# An antibody Fv against a bacterial acyl carrier protein

The target, acyl carrier protein from a Gemmatimonadales bacterium: MGDESRISSRVRQLLAQVLDVPPDSIGPGFSADSTGGWTSLNHLMLVSQLESEFEVVFSNQEIGELTSFTAIIEALGRRLDAGT

The starting Fv: VH: DVQLQESGPSLVKPSQTLSLTCSVTGDSITRGLWSWIRKFPGNRLEYMGYVYGNGKTNYNPSLKSRISITRDTSKNQYYLDLNSVTTEDTATYYCANDGSSYWGQGTLVTVSA VL: DIVLTQSPATLSVTPGNSVSLSCRASQSVISELHWYQQKSHESPRLLIKAATTRLSGIPSRFSGSGSGTDFTLSINSVETEDFGMYFCQQDTPNGSTFGGGTKLEIK

Predicted starting complex, target first:
Amino acid sequence: MGDESRISSRVRQLLAQVLDVPPDSIGPGFSADSTGGWTSLNHLMLVSQLESEFEVVFSNQEIGELTSFTAIIEALGRRLDAGT
Amino acid sequence: DVQLQESGPSLVKPSQTLSLTCSVTGDSITRGLWSWIRKFPGNRLEYMGYVYGNGKTNYNPSLKSRISITRDTSKNQYYLDLNSVTTEDTATYYCANDGSSYWGQGTLVTVSA
Amino acid sequence: DIVLTQSPATLSVTPGNSVSLSCRASQSVISELHWYQQKSHESPRLLIKAATTRLSGIPSRFSGSGSGTDFTLSINSVETEDFGMYFCQQDTPNGSTFGGGTKLEIK
Repeated sequence: MGDESRISSRVRQLLAQVLDVPPDSIGPGFSADSTGGWTSLNHLMLVSQLESEFEVVFSNQEIGELTSFTAIIEALGRRLDAGT
Repeated sequence: DVQLQESGPSLVKPSQTLSLTCSVTGDSITRGLWSWIRKFPGNRLEYMGYVYGNGKTNYNPSLKSRISITRDTSKNQYYLDLNSVTTEDTATYYCANDGSSYWGQGTLVTVSA
Repeated sequence: DIVLTQSPATLSVTPGNSVSLSCRASQSVISELHWYQQKSHESPRLLIKAATTRLSGIPSRFSGSGSGTDFTLSINSVETEDFGMYFCQQDTPNGSTFGGGTKLEIK
């Protein structure tokens, strides 16, 4: 509840900024299917900003899967958690 | 119920390396990021840096030549090494979790001849 | 390097009165601004995350507002347990910094 990770908080702010939506509107169900502003151009901008922010490089397959708040958090975990 | 506890020496001589341990219980350091912060005399706080579960680090640029933050996931501990200390490094050192909602008690480290 | 300037440096208040503490950033931090309380001989305690989000267990008399560069922590009807230091923190990819603090003391 009040214990959101800094990774999750940064992803929320990036989504809000790129998609021009309130941060409060971005919850576990937030996805490209639940919003009209997640265009192909905004998707590429979002991926670029995620890679820069977290200093990671996503595969082409991962880029296609980064279409929801939870999918982005999971992909970053695979890059930043122990055992990766 | 997350708990963090700093441990290490309270007195370090100038030019030596300051080494501290943060022991974490109630959460795993394999996920998220884990921080070191210090408070100088006069109530000034400085964010020193953090380490991710995979060992990747991010350091305050002012400390980057002297700082090392590492972790041991099997012990659920992470560490601070600050090289070539001077009296200006005298401070209370804190460790804190991802999200900064839990902090250790803090440990005062004095750098003095 | 993002500098956070807190004002006033010291704020004397009688319990029951309301106060506002200011934090100004040298460049925009959007909403990545956090507020902490630190009492003597204690560790910092996170009060407000992301400019406006009060953590669970924090009394409702604490509230945060602002965005960009100008941020405020408000304490409605100060209680004796509220006296101590208050710090703001920004957390952007270029690095995290703290403000110099405001001391809230009994008048």

The site combined the target's amino terminus and first helix (Gly2 to Gln13), a patch around Glu53 and Glu55, and a stretch near its carboxyl terminus (Arg79 to Ala82). Target Arg6 lay between the antibody chains, meeting H:Leu33, H:Tyr47, H:Asp98 and L:Asp91. H: and L: mark the heavy and light chains, each numbered sequentially, and residues without a prefix belong to the target.

All structures and effects were computed, with none measured by experiment. Each mutant was made from, and compared with, the best design up to that point, called the reference.

## The two ends of the target

The predicted consequence of L:Leu55Ser was preserved binding. The leucine, in CDR-L2, had rested against Gly2, whereas the shorter serine made no lasting contact. Touching a glycine at the end of a chain apparently contributed little. The reference stayed as it was.

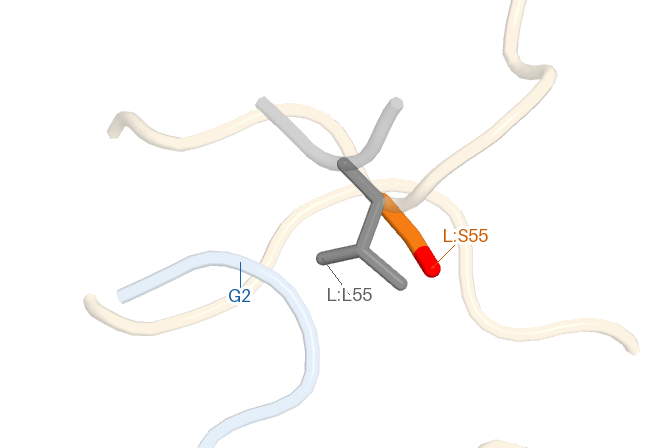
L:Leu55Ser beside Gly2, with the old side chain in gray, the new one in orange and the target in blue. In every panel, a dashed line is a polar contact in that particular model; the text counts only contacts that most of the models share.

When H:Leu33Ile + H:Gly99Ser was introduced, the predicted verdict for binding was improvement. In CDR-H1, the isoleucine kept the leucine's contact with Arg6 and added Ile7, a natural nonpolar partner. In CDR-H3, the glycine had grazed Glu4 and Arg6, and the serine grazed Asp3 and Glu4. Better packing at H:33 was a plausible cause, although neither mutation was tested alone. This mutant became the reference.

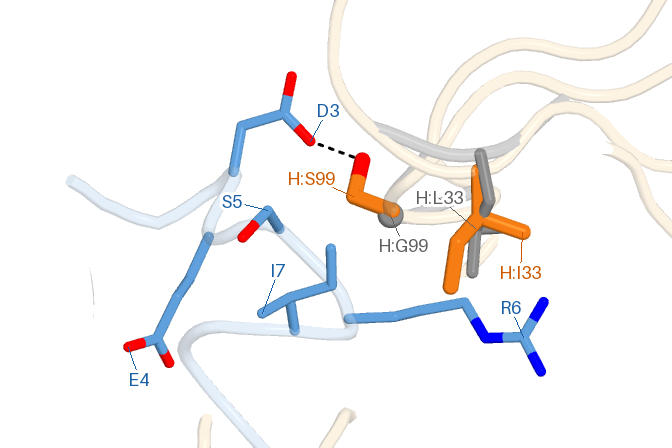
H:Leu33Ile + H:Gly99Ser with target residues Asp3 to Ile7.

Placed in this binder, H:Ser99Leu impaired predicted binding. The leucine pressed against Ser5 and Arg6. Hydrogen bonds appeared from the H:Gly32 backbone to Asp81, from H:Tyr50 to Arg10 and from L:Glu32 to Ser9, while L:Lys49 lost its bond to the Glu4 backbone. The scattered changes suggested that the larger side chain had nudged the target into a less favorable position. The serine was kept.

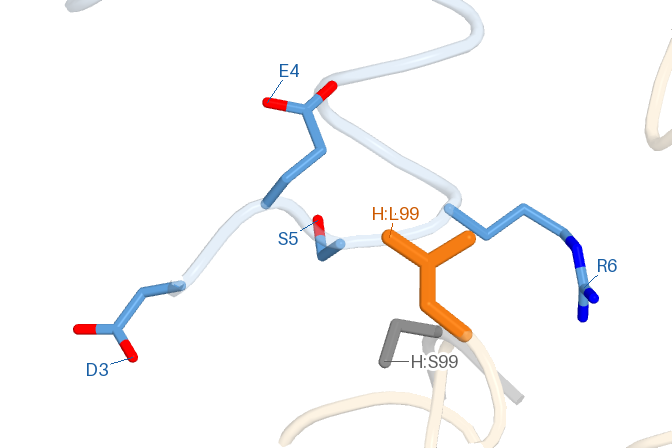
H:Ser99Leu with Asp3, Glu4, Ser5 and Arg6.

In the model, H:Thr30Ile rendered the binder no more or less sticky toward the target. Both residues lay against Ala82 and formed a backbone-to-backbone hydrogen bond with it, an interaction that needs no particular side chain. H:Tyr50 gained a bond to Arg10 without evident benefit, and the mutation was not retained.

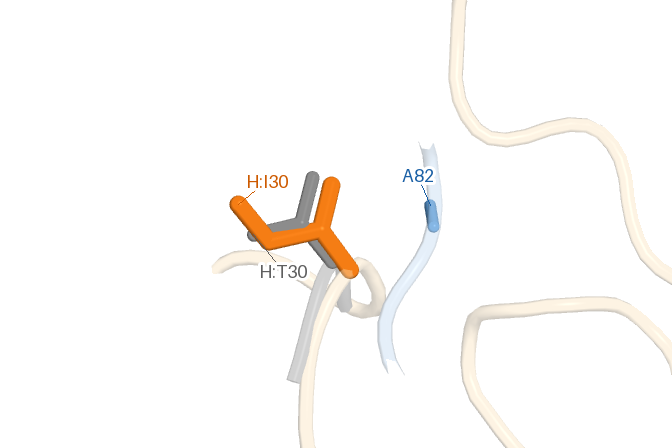
H:Thr30Ile next to Ala82.

## The loops around the first helix

The computed consequence of L:Ala50Tyr + L:Leu55Tyr was greatly weakened binding. L:Ala50 had only brushed Gln13, and its replacement leaned on Ser9, while L:Tyr55 exchanged the Gly2 contact for a glancing one with Asp3. L:Glu32 gained hydrogen bonds to Ser9 and Gln13, and H:Tyr47 gained packing against Arg6, but L:Lys49 lost the Glu4 backbone. Two aromatic rings may have crowded CDR-L2, though their separate effects were unknown. Both were dropped.

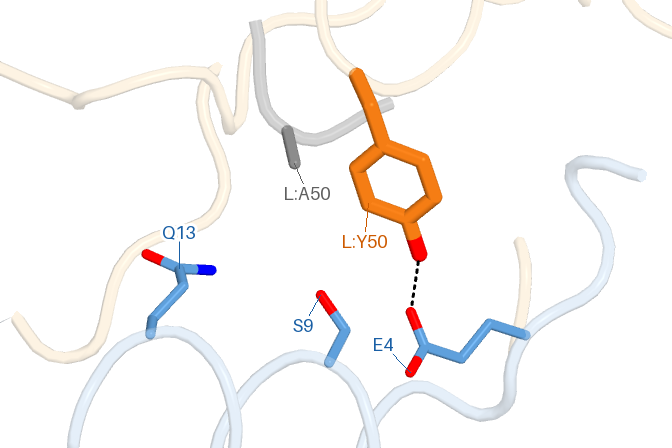
L:Ala50Tyr, shown with Glu4, Ser9 and Gln13.

With L:Pro93Tyr, the predicted verdict was severe impairment. The proline in CDR-L3 had sat against Glu53, and the mutant could not be placed reliably on the target, so no new contacts could be read. A large, rigid ring may not have fitted the space there. The reference was unchanged.

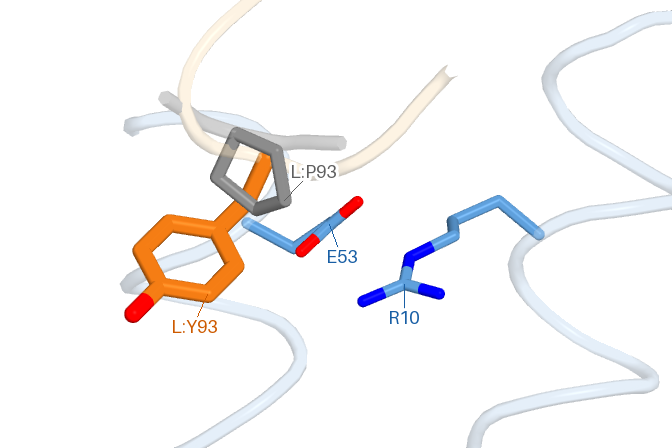
L:Pro93Tyr laid onto the reference pose, near Arg10 and Glu53.

Introduced into the same reference, H:Asp98Asn sharply impaired predicted binding. This CDR-H3 aspartate had contacted Ser5 and hydrogen-bonded to the Arg6 backbone, and with asparagine no dependable complex emerged. The two side chains are nearly the same size, which pointed to chemistry as the cause. A carboxylate suits the start of a helix, where backbone NH groups are exposed, and a neutral amide probably served less well. The aspartate stayed.

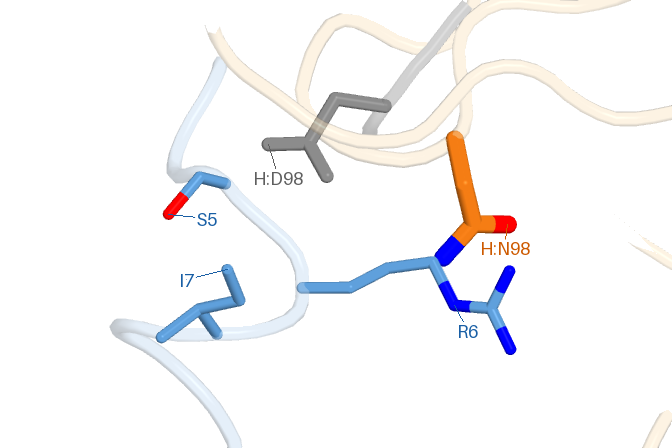
H:Asp98Asn laid onto the reference pose, with Ser5, Arg6 and Ile7.

L:Thr92Ser rendered the binder stickier toward the target, by prediction. The threonine had made no persistent contact, and the serine only skimmed Arg10. Elsewhere, L:Ile30 reached Gln17, H:Tyr50 bonded to Arg10 and L:Glu32 bonded to Ser9. Those hydrogen bonds had also appeared in less successful mutants, so they did not by themselves explain the gain. Removing a methyl group may have let CDR-L3 settle differently. This mutant became the reference.

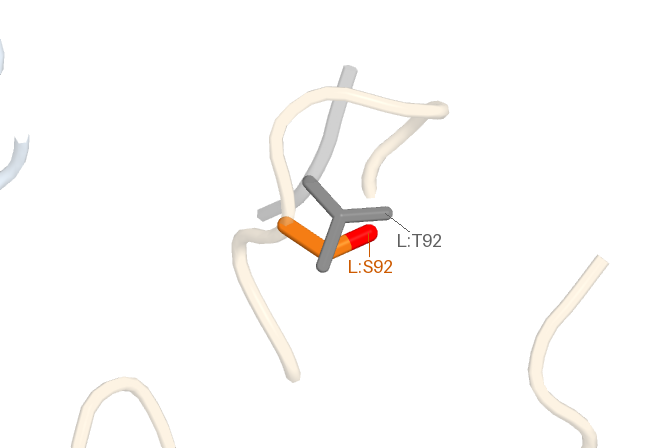
L:Thr92Ser, with no target residue near enough to be drawn.

The modelled consequence of H:Arg31Asn + H:Asp98Asn was much weaker binding. The mutations removed the arginine that formed a salt bridge with Asp81 and the carboxylate at the Arg6 backbone, and the resulting pose was too uncertain to interpret. Since H:Asp98Asn alone had already been very damaging, little could be concluded about H:Arg31. Neither mutation was kept.

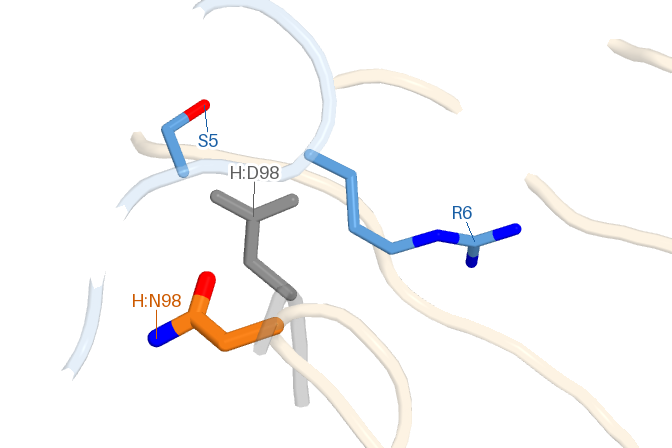
H:Asp98Asn laid onto the reference pose, beside Ser5 and Arg6.

## The light-chain side of the interface

When L:Lys49Gln was introduced, the computed verdict for binding was no change. This framework lysine had lightly touched Gly2, Asp3 and Glu4, and the glutamine hydrogen-bonded to the Glu4 backbone. A positive charge thus seemed dispensable here, even beside two acidic residues. The reference kept its lysine.

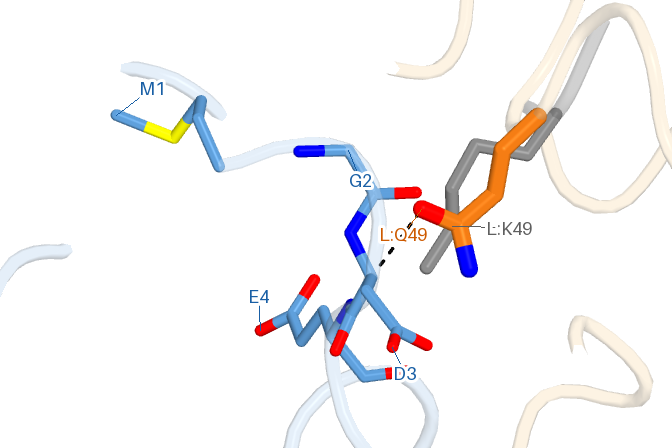
L:Lys49Gln with target residues Met1 to Glu4.

In this binder, H:Tyr102Phe + L:Glu32Arg badly impaired predicted binding. H:Tyr102 had been at the fringe of Asp3, whereas L:Glu32, in CDR-L1, had bonded to Ser9 and lain against Gln13. The mutant had no trustworthy docked position. Reversing a charge beside a helix carrying Arg6 and Arg10 seemed likelier to do harm than removing a peripheral hydroxyl, but the effects were not separated. The pair was discarded.

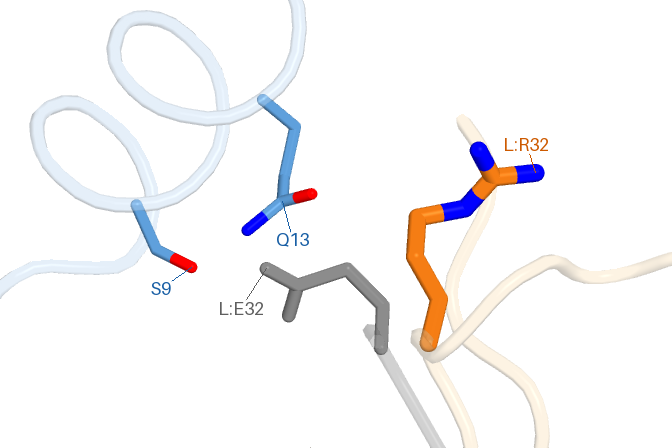
L:Glu32Arg laid onto the reference pose, with Ser9 and Gln13.

L:Pro93Leu made the modelled binder stickier toward the target. Where proline had reached only Glu53, leucine lay against Arg10, Glu53 and Phe54. An aromatic ring and the aliphatic stems of charged residues can together form a nonpolar patch, which leucine presumably filled without the bulk of tyrosine. H:Lys56 gained contact with Leu80 and lost a hydrogen bond to the Glu55 backbone, and H:Tyr50 lost its bond to Arg10. This mutant became the reference.

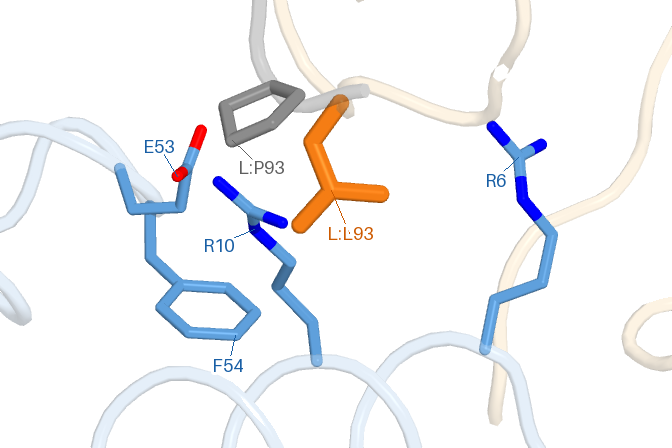
L:Pro93Leu among Arg6, Arg10, Glu53 and Phe54.

## The heavy-chain loops and their light-chain neighbors

The predicted consequence of H:Asn58Thr + H:Ser101Asp was weakened binding. In CDR-H2, the threonine gave up the asparagine's faint contact with Glu55. In CDR-H3, a serine that had hydrogen-bonded to Asp3 became a carboxylate close to that same acid. Packing of H:Lys56 on Leu80 and of L:Asp91 on Arg6 was also lost. Repulsion was the most obvious explanation, although H:Ser101Asp was not tested alone. The reference stood.

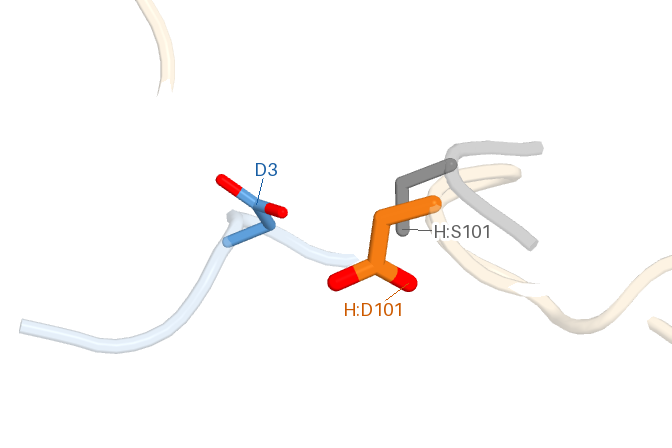
H:Ser101Asp next to Asp3.

When L:Leu55Ser was introduced into this newer reference, the predicted verdict was again no change. The leucine by now only grazed Gly2, and the serine had no stable partner. The agreement between two backgrounds supported the view that this contact mattered little. Leucine remained.

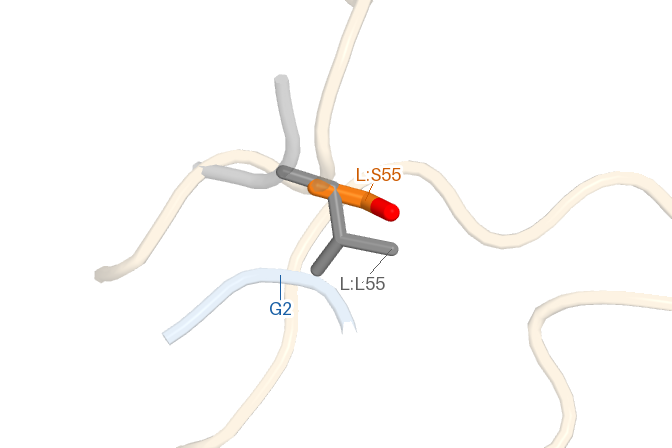
L:Leu55Ser close to Gly2.

Introduced together, H:Asn54Met + H:Ser99Tyr strongly impaired predicted binding. H:Asn54 had hydrogen-bonded to the backbones of Arg79 and Leu80 and nestled against Leu80, while H:Ser99 now rested on Asp3. The mutant yielded no credible pose. Methionine lacks asparagine's hydrogen-bonding amide, and tyrosine added bulk where leucine had already fared poorly, so either could have been responsible. Neither was carried forward.

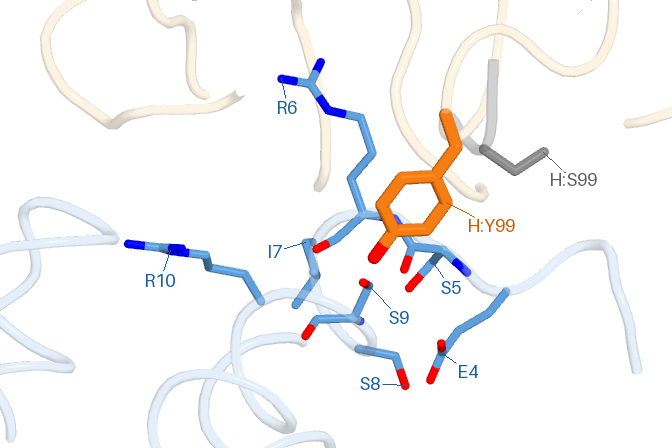
H:Ser99Tyr laid onto the reference pose, with target residues Glu4 to Arg10.

L:Leu93Asn rendered the binder far less sticky toward the target in the prediction. The leucine had covered Arg10, Glu53 and Phe54, and with asparagine the binder's placement became uncertain. As the two residues are similar in size, nonpolar character appeared to matter here, with tyrosine suggesting a limit on bulk. Leucine was retained.

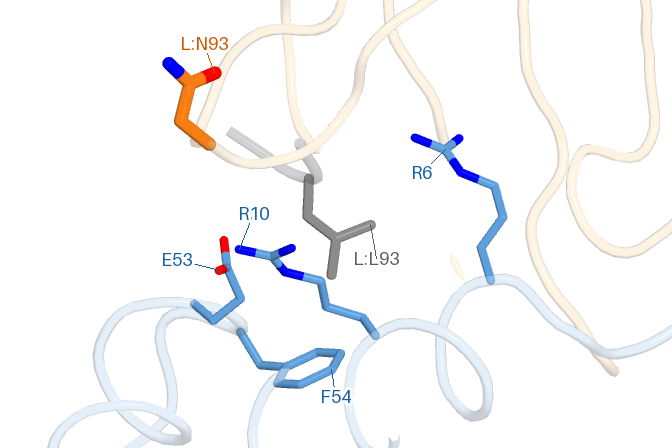
L:Leu93Asn laid onto the reference pose, with Arg6, Arg10, Glu53 and Phe54.

The computed consequence of H:Ser99His + H:Ser101Tyr was weakened binding. The histidine traded contact with Asp3 for a hydrogen bond to the Glu4 backbone, and the tyrosine lay against Asp3 without the serine's hydrogen bond. H:Lys56 regained the Glu55 backbone but left Leu80. Two rings probably fitted this part of CDR-H3 less well than two serines, though neither could be singled out. The reference was kept.

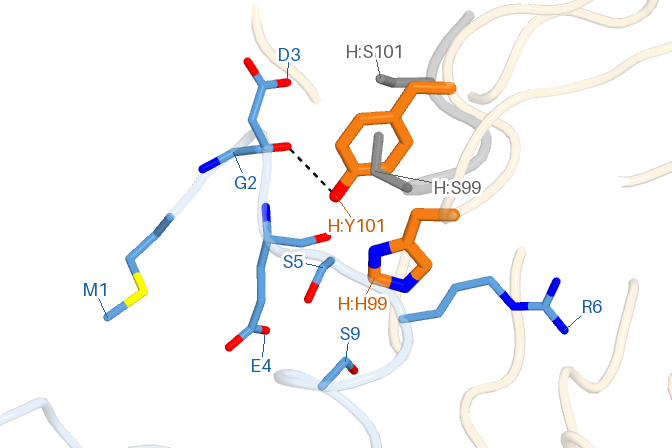
H:Ser99His + H:Ser101Tyr with target residues Met1 to Arg6 and Ser9.

## The interface as a whole

The best design carried H:Leu33Ile + H:Gly99Ser + L:Thr92Ser + L:Pro93Leu. It was predicted to bind far better than the starting Fv, with a confidently modelled interface.

Its sequence was: VH: DVQLQESGPSLVKPSQTLSLTCSVTGDSITRGIWSWIRKFPGNRLEYMGYVYGNGKTNYNPSLKSRISITRDTSKNQYYLDLNSVTTEDTATYYCANDSSSYWGQGTLVTVSA VL: DIVLTQSPATLSVTPGNSVSLSCRASQSVISELHWYQQKSHESPRLLIKAATTRLSGIPSRFSGSGSGTDFTLSINSVETEDFGMYFCQQDSLNGSTFGGGTKLEIK

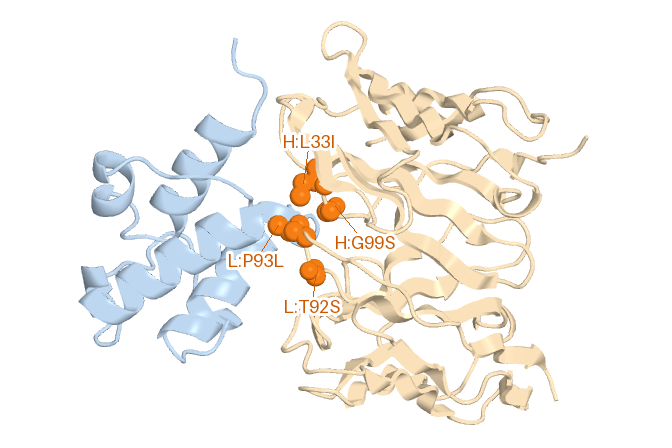
The final complex, with the target in pale blue, the binder in pale orange and the side chains that differ from the start as orange spheres.

The predictions favored a binder built around Arg6. An aspartate at H:98 held its backbone, L:Asp91 formed a salt bridge with it, H:Ser35 and H:Tyr47 supplied hydrogen bonds, and the nonpolar H:Ile33 covered both Arg6 and Ile7. Of these, only H:Asp98 was tested alone, and even its amide counterpart was a poor substitute.

The patch formed by Arg10, Glu53 and Phe54 favored a medium-sized aliphatic residue at L:93, with serine preferred over threonine next door at L:92. Near Asp3, the predictions favored small, neutral side chains, with serine at H:99 and H:101. On the far side, H:Tyr52, H:Asn54 and H:Lys56 gathered around Leu80, with the lysine also pairing with Glu55, although their individual contributions were not established. H:30, L:49 and L:55 tolerated the single substitutions tried.

The changes to avoid, on these predictions, were neutralizing H:Asp98, placing tyrosine or asparagine at L:93, and adding bulk at H:99. Combined mutants also cast suspicion on an acid beside Asp3, an arginine at L:32, paired tyrosines in CDR-L2 and loss of the H:Asn54 amide.